Student: The target is a YkgJ family cysteine cluster protein from Pyrococcus: MERLLAKINLKTGELDVIDEDFRFKCIDNCGKCCIENDVPLRDEDIERIKELGYDEDYFVDFTKMVYRGSNFLGYTIKKRPFDDACVFLDPETKMCRIYENRPLACRIYPFKLVKHGDELEIYVRDVDCPGINHPEGVPV

The starting binder is a nanobody: QVQLQESGGGLVQPGGSLRLSCAASGSISSLNRMGWYRQPPGKQREWVATINRDGLLFYADSVKGRFAISRDNAKNTVYLQMNDLKPEDTAVYYCNAKKGNTSSWGQGTQVTVSS

The predicted pose of the binder on its target:
Amino acid sequence: MERLLAKINLKTGELDVIDEDFRFKCIDNCGKCCIENDVPLRDEDIERIKELGYDEDYFVDFTKMVYRGSNFLGYTIKKRPFDDACVFLDPETKMCRIYENRPLACRIYPFKLVKHGDELEIYVRDVDCPGINHPEGVPV
Amino acid sequence: QVQLQESGGGLVQPGGSLRLSCAASGSISSLNRMGWYRQPPGKQREWVATINRDGLLFYADSVKGRFAISRDNAKNTVYLQMNDLKPEDTAVYYCNAKKGNTSSWGQGTQVTVSS
């Protein structure tokens, strides 16, 4: 079950931490989300990755369209046929080759942001991510 | 491990519609994603559509505008509404569910679009 961690007042910037004991650390050599997830790409994500020198044909899957309801949101990141992992996951080190420039969806994972008027709620997803509640992790 | 059972396949004329159902043996609200694949006669299985936990819908380009995936968490069921069916949509349709690294497959339901 998703768990509420904190709330932010969007008018004042005030942070109300609900789960003060929560810690998160993205684990080196993990790669689970790069295999599990279908990652939507925004135009800004595509532009940023192209600036690293990658061709769109390398990393954008133009055959997989993303929607919310009837609203088209874009395309997804390509996965390799042989291991079904994101093209940027290094198969030996299990590290993302573009970690510092990864898509917004990857930056937010495993968190979920829900807006209610002027309040932003921050949840952690109920997913198999070893970084969740990692003792060496950072608080909200 | 969730068990999946497809239904709703059949024989339909071009331009017709079918609604496929995939009933799961357990709660689907905790699954990372559920979706549909199909295997046309003599070809490899191909992806059709996915719905993830956040309600994002993913479609193959070949079915855009004609197929709609949806789910009912209370009934533990995922649907594929198929409209404007064409002979090339003829295939065995498989339901798939994924949680973590575990993937579950149904037995498949035959869809035949005959001119």

How does it sit on the target?

Tutor: The prediction cannot place it reliably. Every structure here, and every gain, loss or tie, is computed rather than measured. Residues are numbered sequentially along each chain, and each mutation is made in the nanobody on the incumbent, the best design so far.

Student: Suppose I claim that L56→Y, in CDR2, improves on the start. Do you agree?

Tutor: I disagree; it is predicted to bind worse. Neither version settles into a dependable pose, so contacts cannot tell us why. L56 stays.

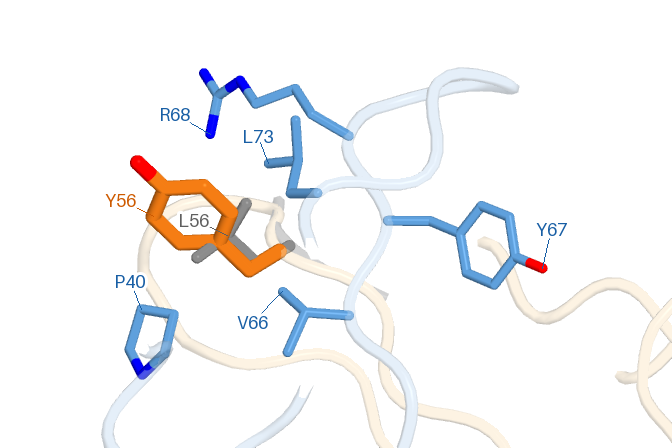
L56→Y near target P40, V66, Y67, R68 and L73, with the old side chain gray, the new one orange and target residues blue. Here and below, any dashes link polar atoms that lie close in one sampled model; the text follows the consensus of the predictions, so the two can differ.

Student: What does N32→D, in CDR1, do to the interaction?

Tutor: It tightens it in the prediction and is carried forward. There is now a credible pose, with D32 grazing target D126 and V127. Such light contact hardly explains the gain, so the new negative charge may act indirectly.

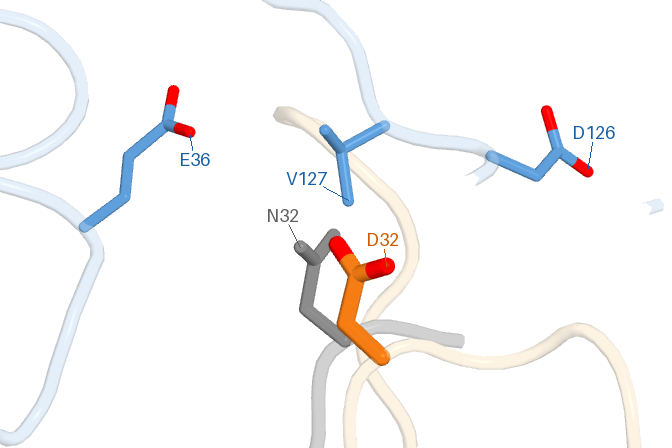
N32→D with target E36, D126 and V127.

Student: How does Y59→F, in CDR2, stack up against the incumbent?

Tutor: Behind it on predicted binding. Y59 forms a backbone-to-backbone hydrogen bond with target M65 and rests against target Y67. With phenylalanine the pose becomes uncertain, which suggests the hydroxyl matters, though no specific partner for it appears.

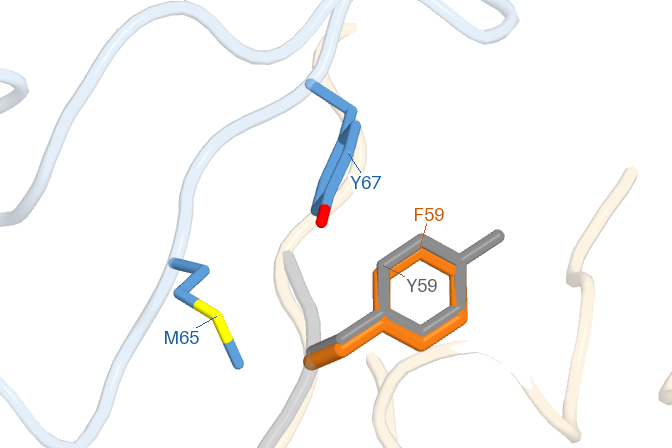
Y59→F with target M65 and Y67.

Student: Should N101→S, in CDR3, go forward?

Tutor: Yes; it seems to boost computed binding, so it joins the incumbent. Both side chains only brush target E36. Elsewhere, binder D54 is no longer close to target E2, and relief from that like-charge pairing may contribute.

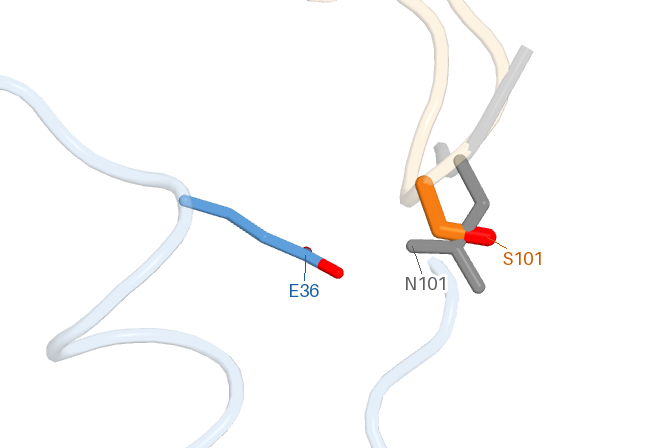
N101→S with target E36.

Student: Is D54→E, in CDR2, affinity-enhancing, affinity-reducing or neutral?

Tutor: Strongly affinity-reducing, by prediction. D54 has a backbone hydrogen bond with target R68 and a salt bridge with target R125. Glutamate keeps the charge but adds a carbon, and no reliable pose remains. The site probably needs the shorter reach.

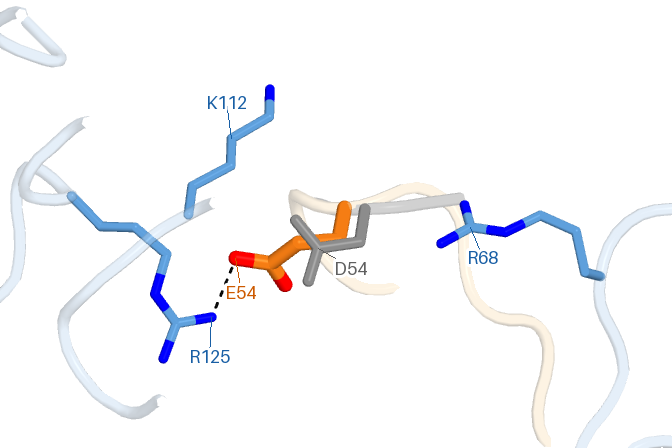
D54→E with target R68, K112 and R125.

Student: Say I claim the reversal D32→N beats the incumbent.

Tutor: I disagree; its modelled binding is far worse. Either residue just skims target V127. But binder K99 loses its hydrogen bond to the backbone of target D126, and binder D54 again approaches target E2. The aspartate may help organize the surrounding loops.

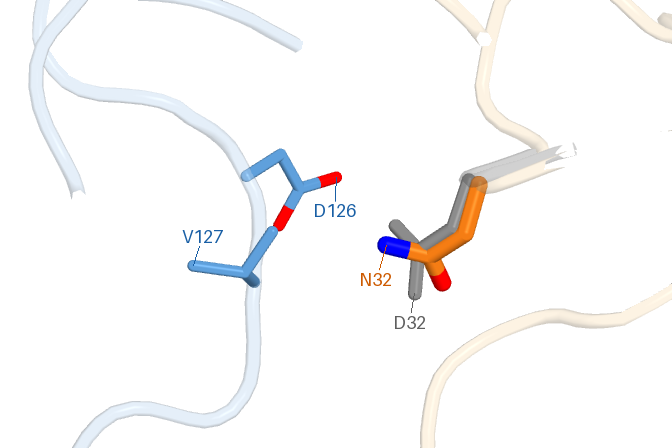
D32→N with target D126 and V127.

Student: What does R33→K, in CDR1, do to the interaction?

Tutor: It is expected to tighten it, and we keep it. Lysine, like arginine, hydrogen-bonds to the backbone of target E36 and forms a salt bridge with target D38. Positive charge suits that acidic patch, but the unchanged contacts don't explain lysine's advantage.

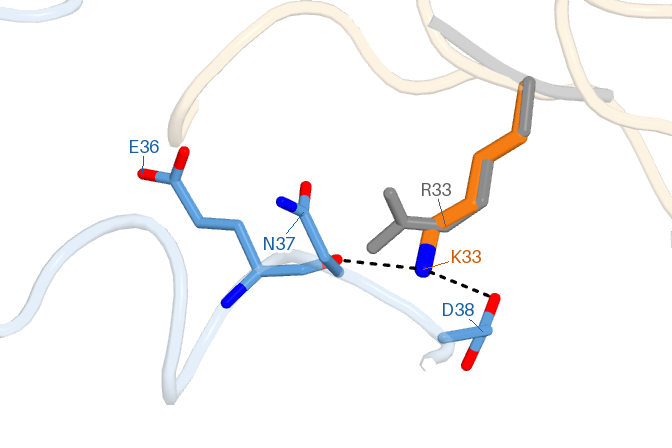
R33→K with target E36, N37 and D38.

Student: Where does R53→S, in CDR2, stand against the incumbent?

Tutor: Ahead in the prediction, so it takes over. Arginine hydrogen-bonds to the backbone of target D126, whereas serine merely brushes target R125. Removing a positive charge near R125 may be worth more than the lost bond.

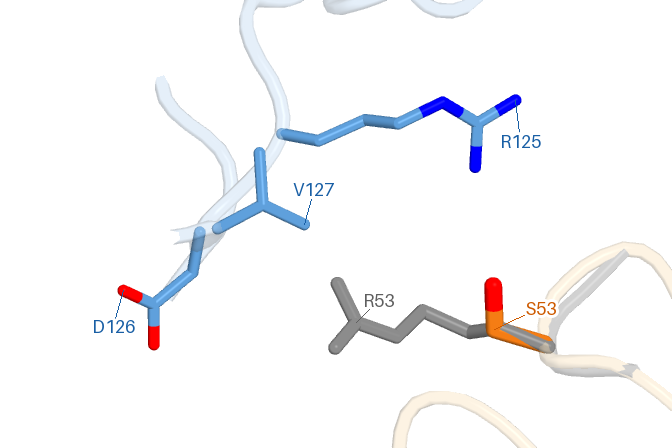
R53→S with target R125, D126 and V127.

Student: Is D54→H worth taking forward?

Tutor: No; it badly undermines predicted binding. The backbone bond with target R68 survives, histidine leans on target K112 and R125, and binder S53 gains a hydrogen bond to R125. But the salt bridge is gone, and these additions apparently cannot replace an acid among basic neighbors.

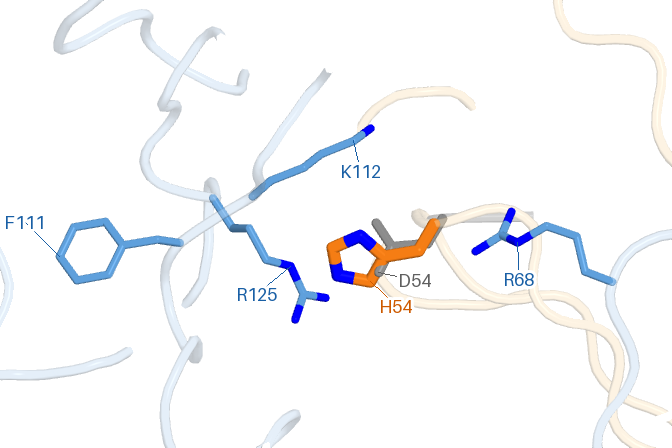
D54→H with target R68, F111, K112 and R125.

Student: How would you classify K99→N, in CDR3?

Tutor: As sharply reducing computed affinity. Lysine both hydrogen-bonds to the backbone of target D126 and pairs with its charge; asparagine keeps only the hydrogen bond. Binder D32 gains a salt bridge with target R125, and binder S53 gains hydrogen bonds with target K112 and R125. That these fail to compensate suggests the charge pair with D126 is important.

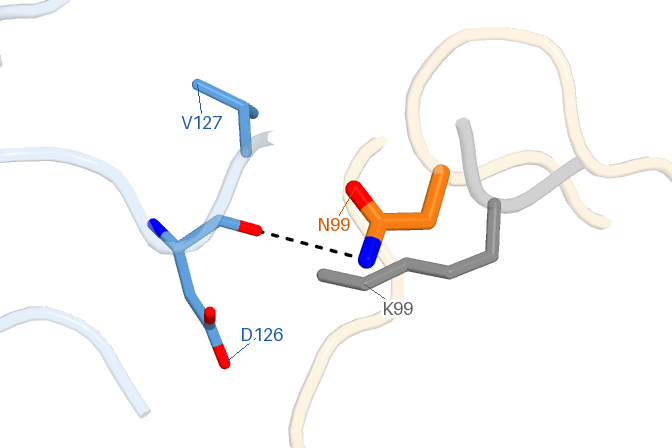
K99→N with target D126 and V127.

Student: Agree or disagree: L57→W, in CDR2, makes a better binder.

Tutor: Disagree; it is predicted to be much worse. Leucine nestles against target Y67 and G69, while its backbone hydrogen-bonds with that of Y67. Tryptophan retains the bond and the G69 contact but loses the packing against Y67, perhaps because its rigid rings fit poorly.

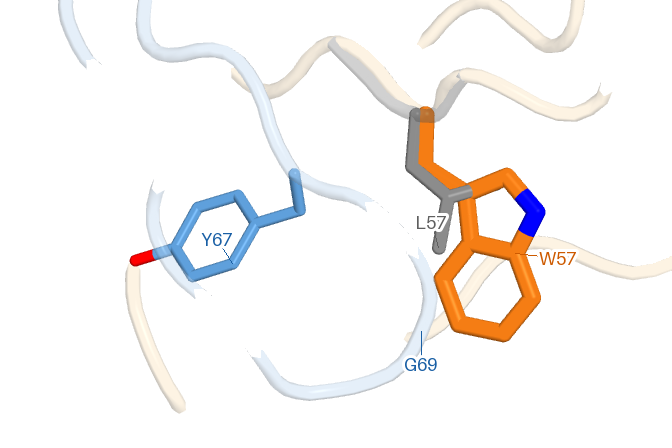
L57→W with target Y67 and G69.

Student: What happens to the interaction with S53→Y?

Tutor: Nothing notable; the modelled interaction holds, and S53 stays. Tyrosine lies against target R125, which serine only grazes, while binder D54 switches its salt bridge from R125 to target R68. Since a large neutral residue is tolerated, arginine's drawback here seems more likely to be charge than size.

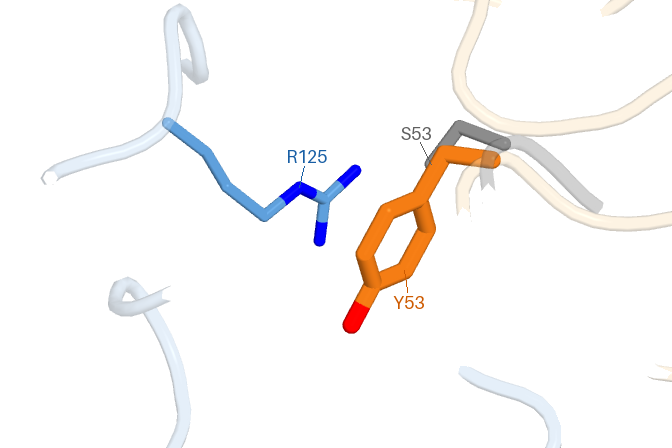
S53→Y with target R125.

Student: How does L57→F compare with the incumbent?

Tutor: It falls behind in the prediction. Like tryptophan, phenylalanine keeps the backbone bond with target Y67 and the contact with target G69, but gives up the packing against Y67. The smaller ring costs less, yet still seems the wrong shape.

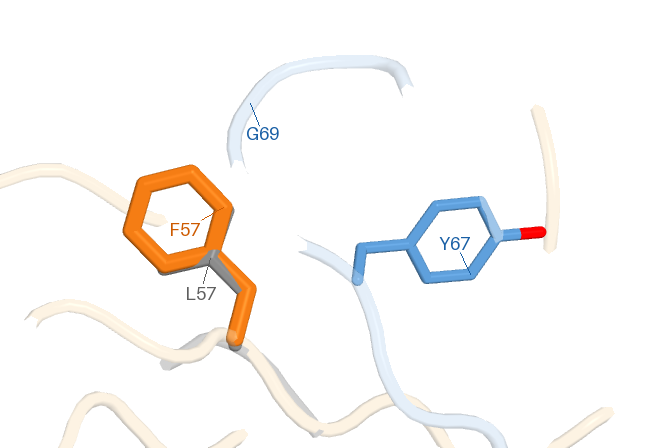
L57→F with target Y67 and G69.

Student: Should N52→D, in CDR2, go forward?

Tutor: It is optional; predicted binding seems unaffected, and the incumbent keeps N52. Neither residue makes lasting contact with the target, which may be why the added charge matters little.

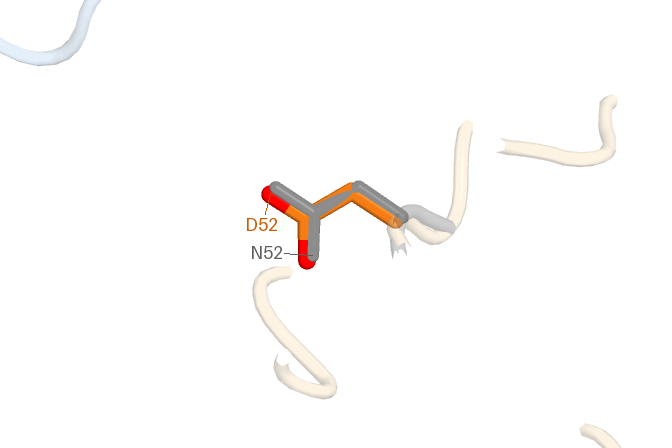
N52→D, with no target residue close enough to be drawn.

Student: Is K99→H enhancing, reducing or neutral?

Tutor: It reduces expected affinity. Histidine only skims target D126 and V127, losing both the hydrogen bond and the salt bridge. Shorter and mostly uncharged, it is a poor stand-in for lysine, though the contacts don't explain why it suffers less than asparagine.

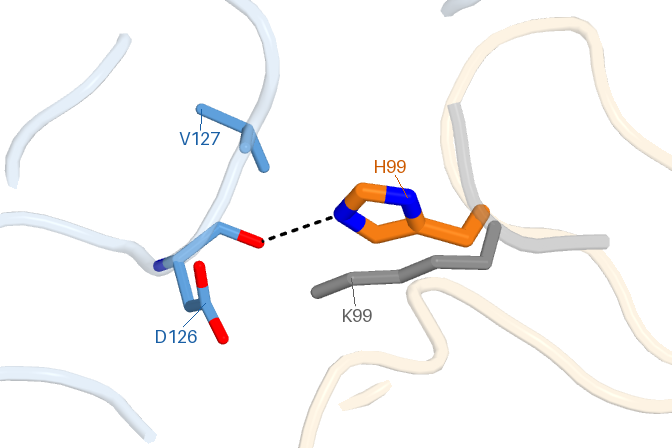
K99→H with target D126 and V127.

Student: Suppose I claim D32→G outperforms the incumbent.

Tutor: I disagree; computed binding is worse. The light touch on target V127 disappears. Binder D54 gains a salt bridge with target K112 but nears target E2, and binder K99 loses its bond to the backbone of target D126. Those last two changes also accompany asparagine, supporting an indirect role for D32.

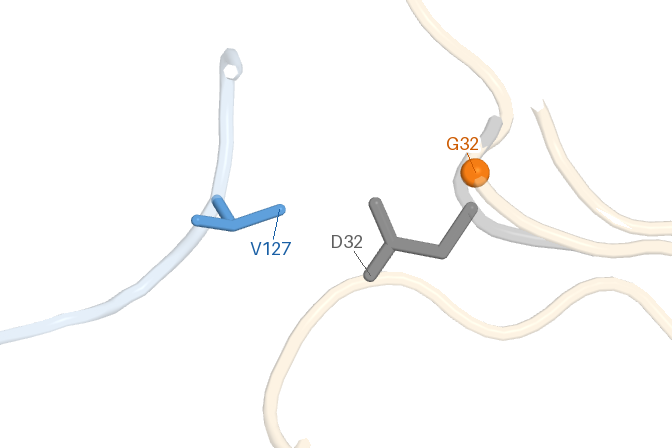
D32→G with target V127.

Student: What does Y59→W do to the interaction?

Tutor: It loosens it greatly in the model. Tryptophan preserves both the backbone bond with target M65 and the packing against target Y67, so the contacts leave the loss unexplained. Taken with phenylalanine, it suggests that being aromatic is not enough here.

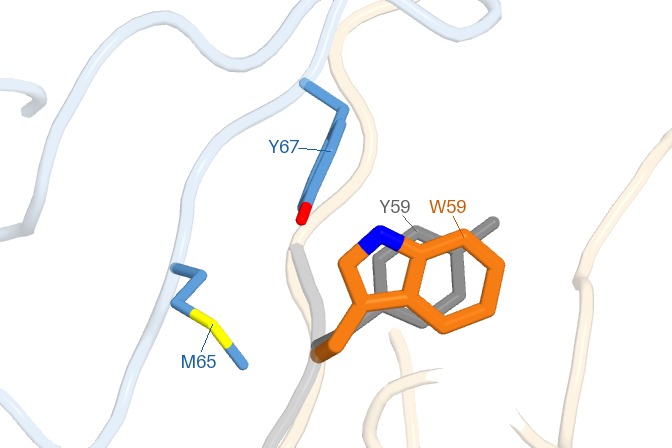
Y59→W with target M65 and Y67.

Student: How does L57→I stack up against the incumbent?

Tutor: Far behind on predicted binding. Isoleucine keeps the backbone bond and packing with target Y67 but loses target G69. It matches leucine in size but branches closer to the backbone. Of the residues tried, only leucine touches both partners, which may explain its advantage.

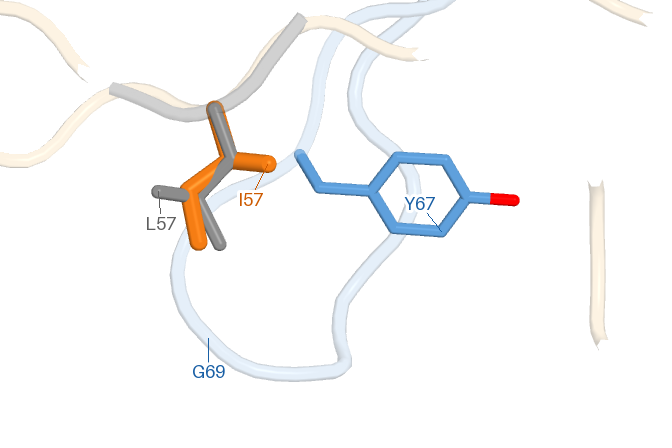
L57→I with target Y67 and G69.

Student: Which design comes out best overall?

Tutor: The one carrying N32→D/R33→K/R53→S/N101→S. It is predicted to bind far better than the start, with a confidently modelled interface: QVQLQESGGGLVQPGGSLRLSCAASGSISSLDKMGWYRQPPGKQREWVATINSDGLLFYADSVKGRFAISRDNAKNTVYLQMNDLKPEDTAVYYCNAKKGSTSSWGQGTQVTVSS

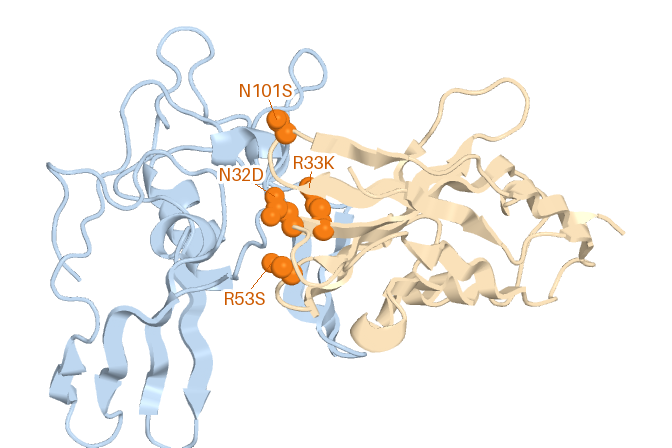
The whole final complex, with the target pale blue, the binder pale orange and side chains that differ from the start as orange spheres.

Student: So what does this target want from a binder?

Tutor: The predictions favor backbone pairing along the target's strand, with closely fitted side chains around it. Binder L57, Y59 and D61 hydrogen-bond to the backbones of target Y67, M65 and T63, respectively. Position 57 prefers leucine and 59 tyrosine. Binder L56 lies against target V66 and R68, and binder F58 against target D38, K64, V66 and T76. From the framework, W47 meets target K64, and the binder's own K64 meets target M65. No trial tests F58 or those framework residues.

The predictions also favor well-placed charges: lysine at binder 33 for target D38, aspartate at 54 for target R125, and lysine at 99 for target D126. Despite little direct contact, aspartate is preferred at binder 32 and serine over asparagine at 101, while 53 accepts neutral serine or tyrosine.

They argue against arginine at 53, lengthening or neutralizing D54, removing the charge at 32 or 99, and swapping L56, L57 or Y59 for the other hydrophobic residues tried. Even a conservative mutation can cost a great deal of predicted binding on this surface.